Client: My target is the ABC-type transport auxiliary lipoprotein component domain-containing protein from Gammaproteobacteria: MVVFLLITLCIGCASPSQPTRFYRLDAGSNNLGPIDLTPRPGGVVIGIDEVQLAGYLDRPQIIERSSSHRLKLYEFDQWAGSLQENLLGLVRERIQQQLSAMQIIAYPWPQGLKPDYELKLAIQRFERVEGRIELQGLWTLVETDRRKIVLMQQNRLQEPIQGSTIEAGVAAASEAVSKLSEQIAEQMLRQIESEKVR

My starting nanobody is: QVQLVETGGGSVQAGDSLTLSCAASERILLFPELGWYRQVPGKEREPVAALNIGNGKTNYADSVEGRFTISRDNAKNTMYLRMSSLKPEDTAVYYCAAERYRSSGKKKTYWGQGTQVTVSS

The two are predicted to dock like this:
Amino acid sequence: MVVFLLITLCIGCASPSQPTRFYRLDAGSNNLGPIDLTPRPGGVVIGIDEVQLAGYLDRPQIIERSSSHRLKLYEFDQWAGSLQENLLGLVRERIQQQLSAMQIIAYPWPQGLKPDYELKLAIQRFERVEGRIELQGLWTLVETDRRKIVLMQQNRLQEPIQGSTIEAGVAAASEAVSKLSEQIAEQMLRQIESEKVR
Amino acid sequence: QVQLVETGGGSVQAGDSLTLSCAASERILLFPELGWYRQVPGKEREPVAALNIGNGKTNYADSVEGRFTISRDNAKNTMYLRMSSLKPEDTAVYYCAAERYRSSGKKKTYWGQGTQVTVSS
Repeated sequence: MVVFLLITLCIGCASPSQPTRFYRLDAGSNNLGPIDLTPRPGGVVIGIDEVQLAGYLDRPQIIERSSSHRLKLYEFDQWAGSLQENLLGLVRERIQQQLSAMQIIAYPWPQGLKPDYELKLAIQRFERVEGRIELQGLWTLVETDRRKIVLMQQNRLQEPIQGSTIEAGVAAASEAVSKLSEQIAEQMLRQIESEKVR
Repeated sequence: QVQLVETGGGSVQAGDSLTLSCAASERILLFPELGWYRQVPGKEREPVAALNIGNGKTNYADSVEGRFTISRDNAKNTMYLRMSSLKPEDTAVYYCAAERYRSSGKKKTYWGQGTQVTVSS
């Protein structure tokens, strides 16, 4: 009686992996020229501090809220570089475009340069949810010399996503950040002008 | 919604001066560019004067340079067009304009309703 022993070697099959896709926030393509960074004579200088992110946002993956208490992380769709740096760059650019008579600088600024005001921005929500981007931020304007909070506001925005792709969501996210920046610029200007009257 | 309201138009004689005012519903420092345009019936609206808010530079159409001056008063949220040495060919509807970058990065131009200026010989 011959018994055949079959020894089967399962050599691991390499599973194809998805390539990781990288995204950045973008201001849009209709710029008519370079942003002028020349100091403005007699103009106010506003420094934007590092953007603070809620802890769940401090990661490379793009986030979707799948229910009121559950988040989905997109493992293969990630922010290119730091989301904080993306946000800071876009916010600075948009505020500068709104406040052309002021100088808007981002942390870190050169040693010895002291802004007249500091803008502190904390992002509390920033995710895809039900075909929209939700953006919620708390921001504070501080008069540098007196270390005085002169304005504190919370803004909430929802931006519809045009399509179903992750990139469409990133475009909506860029628009939401741009709208937040516009709102901040308007409120900062009103406050700064009221300070000059005193 | 940004509103611009022109005042100060009217009928004058050649050689006279006239100052147009444009009151804005928003703070004028939010508009990187301010301007005045004019339109003769049957023709396209043409630029007359522009003011860059960031650097204070002005530009004028060749036909008005040396005669017209654009200016602003930030506290009153008002821009002006001082027109001197008026000629019959300056007869037109004058519009103030303010340009602002919106959230998409696109410039948007806001227009007043216009004010008539008529210059008689």

Where does it sit?

Consultant: On a largely helical, charged surface including target Q97, Q98, E175, E182, E186, L189 and E193, beside loop residues R40 and S100. Numbering runs sequentially along each chain, without an antibody scheme, and residues are the nanobody's unless I say target. All structures and binding changes here are computed, with nothing measured in a lab.

Client: Does the R27K/G54N design lose affinity?

Consultant: Yes, a large loss is predicted, with no reliable pose. R27 in CDR1 lies against target L189 and forms a salt bridge with target E193, while G54 in CDR2 only grazes the target loops. Lysine keeps the charge but may not reproduce that fit, though either substitution could be responsible.

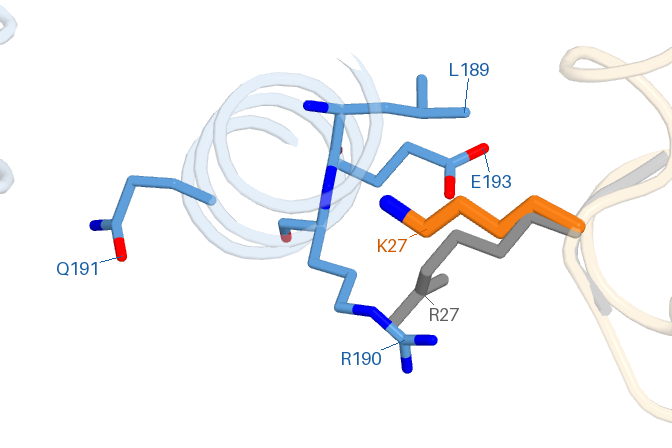
R27K near target L189, R190 and E193, with the old side chain gray, the new one orange and target residues blue. In every panel, a dashed line is a polar contact in that particular model; the discussion ignores those that don't recur across predictions.

Client: Does R102D/S103A/S104R improve, impair or maintain binding?

Consultant: It likely impairs it severely, leaving no dependable pose. In CDR3, R102 pairs with target E182 and S103 hydrogen-bonds to target E175. Aspartate could repel the first and alanine lacks a hydroxyl for the second, while arginine adds bulk at 104.

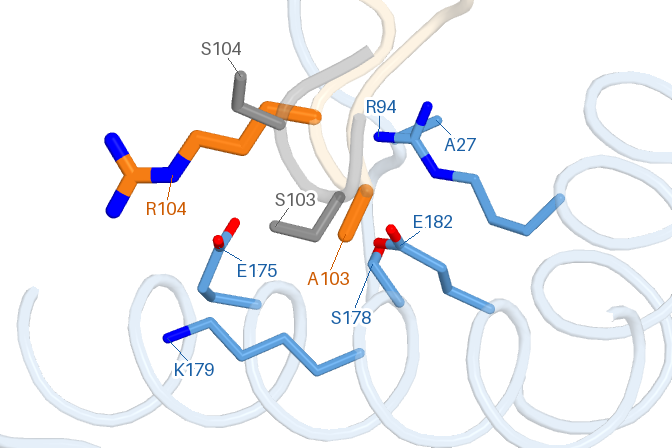
S103A and S104R near target R94, E175 and E182.

Client: Is L30R/K106R tolerated?

Consultant: No, predicted affinity plunges and the placement becomes uncertain. L30 in CDR1 nestles against target E186 and L189, whereas K106 in CDR3 has no steady contact. Losing leucine's nonpolar fit is my suspicion, but this pair cannot establish it.

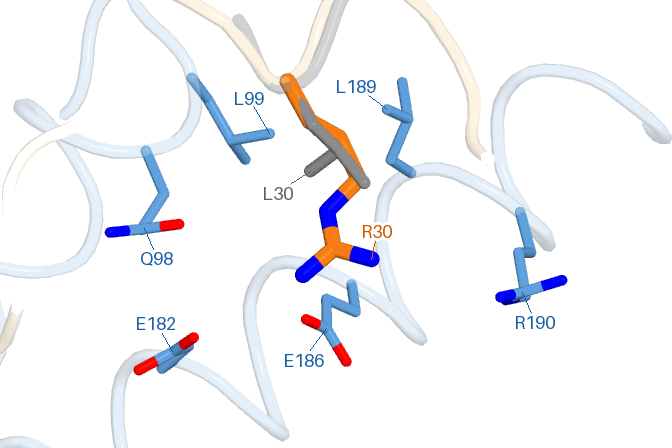
L30R near target E186 and L189.

Client: Should I prioritize L30T/R100K?

Consultant: No, modelled binding falls steeply, without a credible pose. R100 in CDR3 hydrogen-bonds to target Q98 and bridges target E182 and E186. Lysine may not serve all three as arginine's broad tip does, and threonine offers less nonpolar surface at 30.

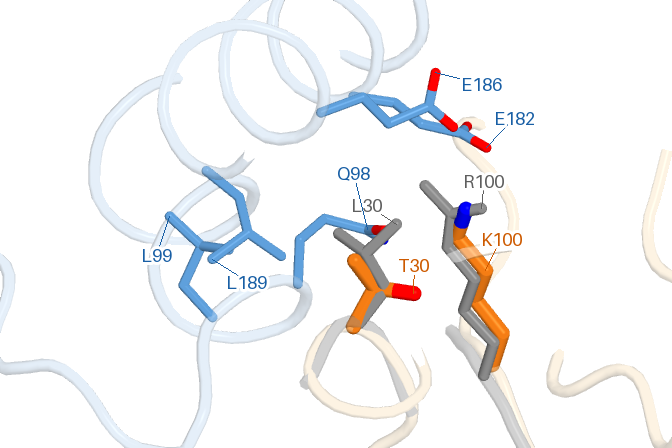
L30T and R100K near target Q98, E182, E186 and L189.

Client: Does S104N alone cost affinity?

Consultant: Yes, a loss is predicted, and the pose is uncertain. S104 only brushes the target around R94 and E175, so its contacts explain little. Asparagine may be too large there.

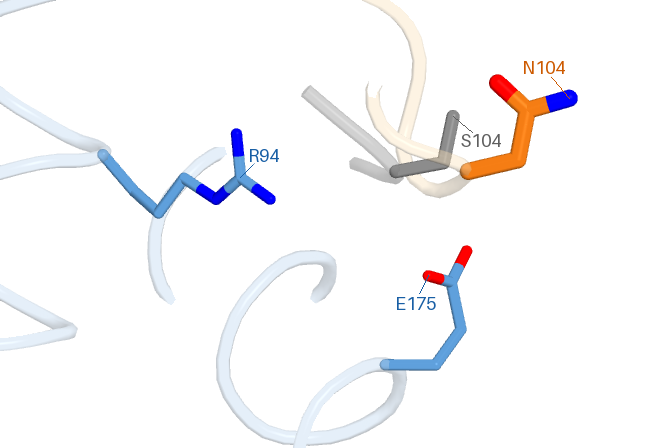
S104N near target R94 and E175.

Client: What is your estimate for G54A/G56D?

Consultant: It likely improves binding, and becomes the working design. Where glycine hardly touched, A54 rests on target S100 and its backbone hydrogen-bonds to target R40, although E26 loses a salt bridge to target R190. D56, also in CDR2, makes no steady contact, but I cannot separate the two contributions.

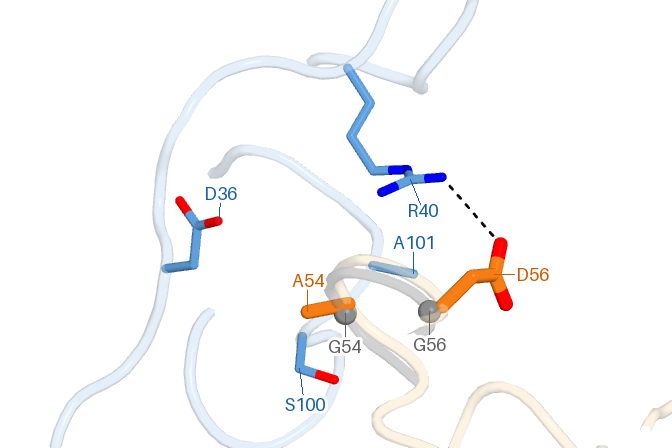
G54A and G56D near target R40, S100 and A101.

Client: Does that design tolerate I53L/A54G?

Consultant: No, computed affinity drops sharply, with no trustworthy pose. Glycine gives up the methyl group at target S100. I53 scarcely reaches target S100 and A101, so its branching may instead shape CDR2.

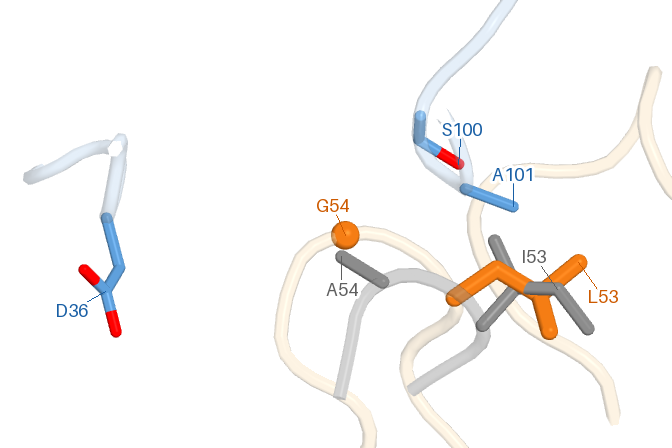
A54G and I53L near target S100 and A101.

Client: Is L30I/D56A/G105F worth prioritizing?

Consultant: No, binding is expected to fall a long way, and the placement is unreliable. Isoleucine reshapes the contact with target E186 and L189, alanine removes a charge that has no steady partner, and phenylalanine might crowd CDR3 near target N30 and R94. Any could matter.

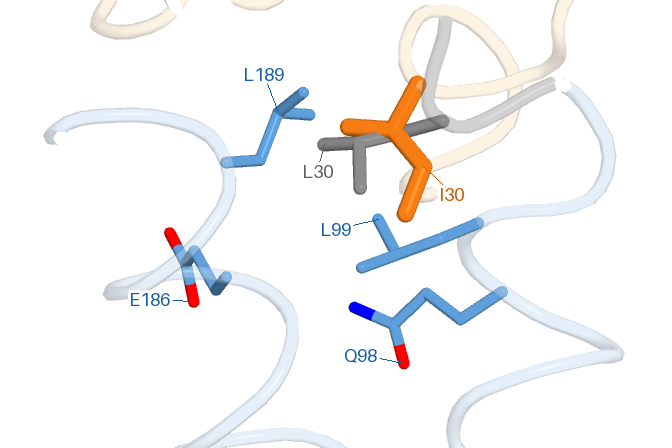
L30I near target E186 and L189.

Client: Does S103T lose affinity?

Consultant: Yes, the prediction is weaker. Threonine keeps the hydrogen bond to target E175 and the backbone bond to target E182, and even packs more widely. The contacts don't explain the loss; perhaps the added methyl strains a close fit.

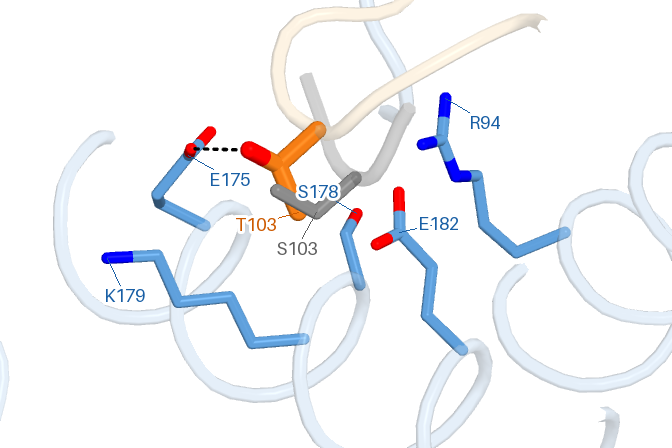
S103T near target E175, S178, K179 and E182.

Client: How would you expect P32L/A54E/S104G to affect binding?

Consultant: It likely improves it, so this is now the working design. E54 stays against target S100 and swaps the backbone bond to target R40 for a salt bridge. L32 in CDR1 and G104 touch only lightly, like their predecessors, but might let their loops settle differently. No single substitution can take the credit.

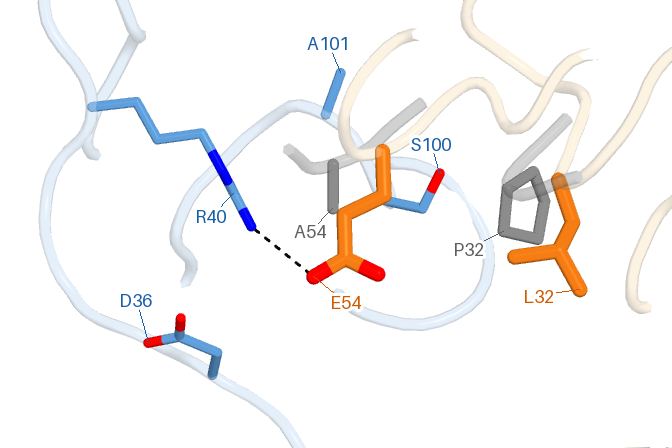
A54E and P32L near target R40 and S100.

Client: Is Y101W tolerated?

Consultant: Yes, with predicted affinity about unchanged, so the working design keeps tyrosine. Either CDR3 ring lies on target Q97, with a backbone hydrogen bond to target Q98. Nearby, G104 gains a backbone bond to target E175, while R100 loses its bridge to target E182 and S103 loses two backbone bonds.

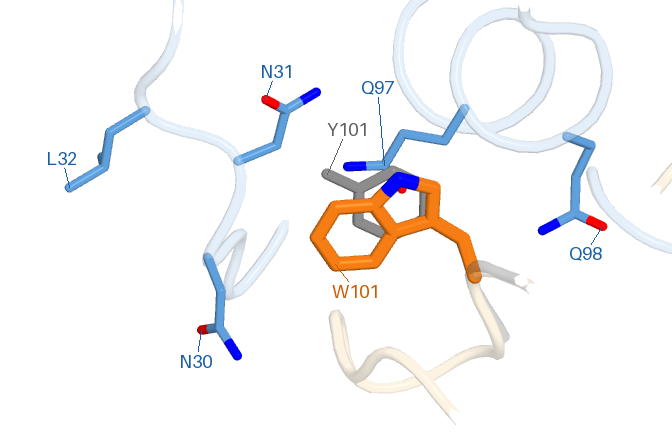
Y101W near target Q97 and Q98.

Client: Should R27N/G104P be a priority?

Consultant: No, predicted binding is far weaker, with no settled pose. Asparagine cannot form the salt bridge to target E193, and proline restricts a backbone that glycine leaves flexible. Both are plausible causes.

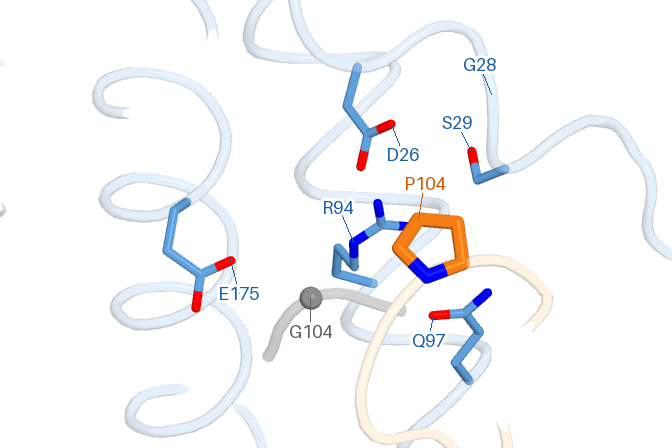
G104P near target R94, Q97 and E175.

Client: Does L29K/R100L/Y101S lose affinity?

Consultant: Yes, heavily in the model, which finds no convincing placement. The design puts a charge where L29 in CDR1 meets target L189, removes the salt bridges at 100 and strips the ring from target Q97. Their shares cannot be separated.

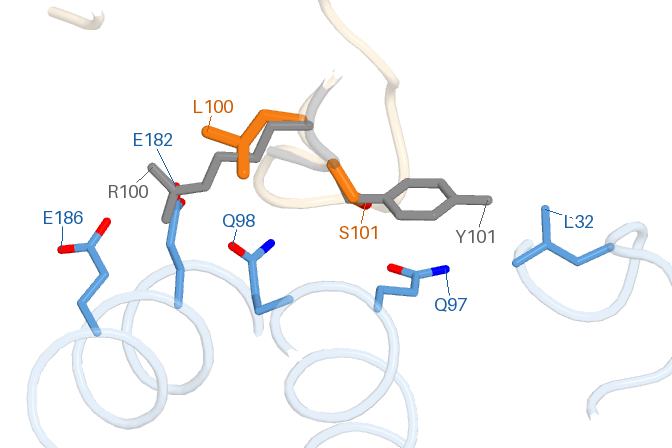
Y101S and R100L near target Q97, Q98, E182 and E186.

Client: Would R102Q/G104H help, hurt or make no difference?

Consultant: It likely hurts binding greatly, and the pose is doubtful. Neutral glutamine cannot replace the salt bridge to target E182, and histidine may crowd the space by target R94 and E175.

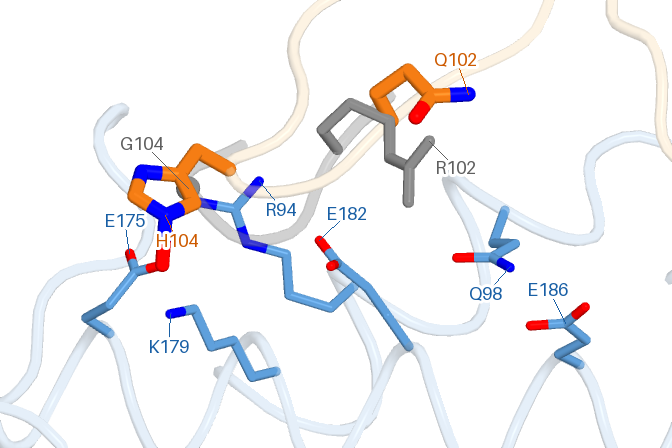
G104H and R102Q near target R94, E175 and E182.

Client: Can the nanobody tolerate F31L?

Consultant: No, a large drop is computed, with no reliable pose. F31 only skims target S100, so direct contacts don't account for it. Its ring may support the shape of CDR1.

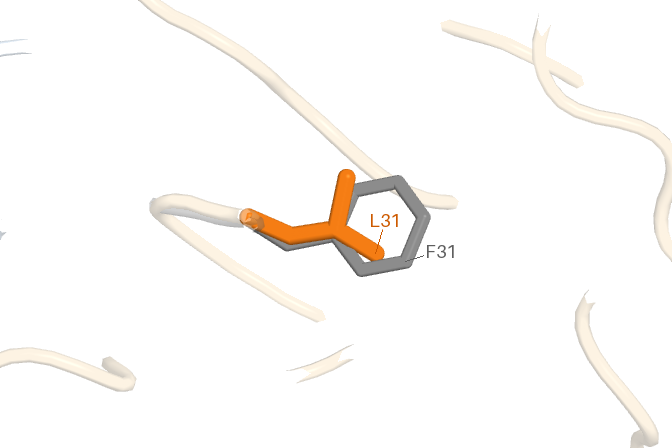
F31L, with no target residue close enough to be drawn.

Client: Would you prioritize L30V?

Consultant: No, expected binding falls sharply and the placement is uncertain. This isolates position 30: valine is nonpolar too, but shorter and branched nearer the backbone. With arginine, threonine and isoleucine also appearing in much weaker designs, I infer that leucine's particular shape suits target E186 and L189.

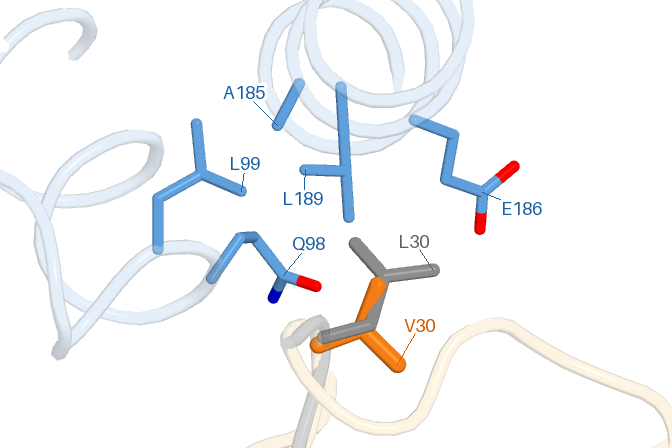
L30V near target A185, E186 and L189.

Client: Does R27S/S103F give up affinity?

Consultant: Yes, a great deal by prediction. S27 still touches target L189, but its salt bridge to target E193 becomes a hydrogen bond. F103 retains only packing on target K179, losing serine's hydrogen bonds to target R94, E175, S178 and E182. Either loss could contribute.

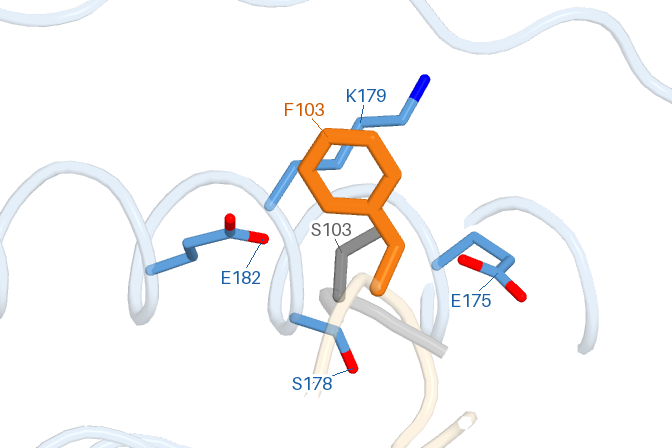
S103F near target E175, S178, K179 and E182.

Client: What is your estimate for E54A?

Consultant: It likely improves binding, and is carried forward. Alanine keeps the packing on target S100 but drops the salt bridge to target R40, and S103 loses its backbone bond to target R94. These contacts don't explain the gain; perhaps the bridge does not repay the cost of drawing glutamate out of water. The earlier improvement therefore probably came from P32L, S104G or both.

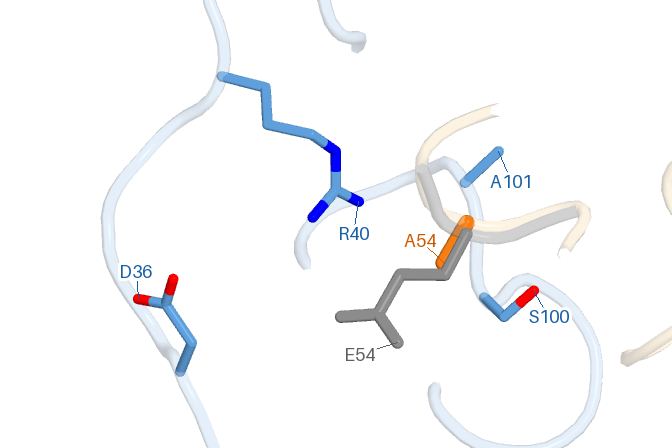
E54A near target R40 and S100.

Client: Which design is best overall?

Consultant: That one, which carries P32L/G54A/G56D/S104G relative to the start and is predicted to bind far better, with a confidently modelled interface: QVQLVETGGGSVQAGDSLTLSCAASERILLFLELGWYRQVPGKEREPVAALNIANDKTNYADSVEGRFTISRDNAKNTMYLRMSSLKPEDTAVYYCAAERYRSGGKKKTYWGQGTQVTVSS

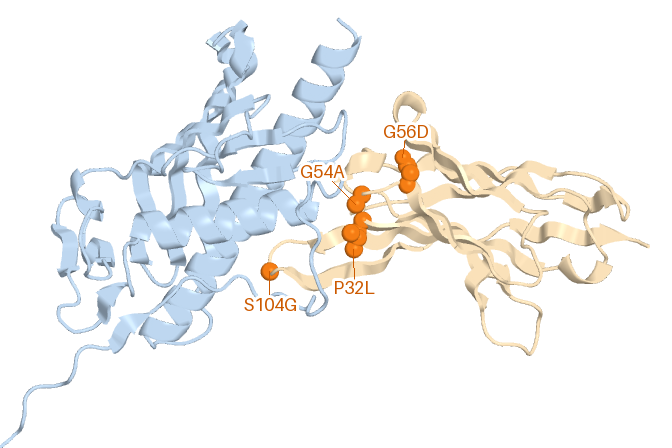
The whole final complex, target pale blue and nanobody pale orange, with side chains that differ from the start as orange spheres.

Client: So what does this target want from a binder?

Consultant: The predictions favor positive charges facing its acidic helical surface: R100 and R102 at target E182 and E186, and R27 at target E193. These were only replaced alongside other residues, so their individual importance is inferred. L29 and L30 supply nonpolar packing on target L189, with the firmer evidence for leucine at 30.

They also favor serine at 103 for hydrogen bonding to target E175, an aromatic ring at 101 on target Q97, and small residues elsewhere: alanine at 54 against target S100, and glycine at 104, whose backbone bonds to target E175 in the best design. Keep F31 despite its slight contact.

Avoid extra bulk at 103 and 104, and removing those arginines. Do not assume that a similar side chain will substitute, or that an added salt bridge will raise predicted affinity.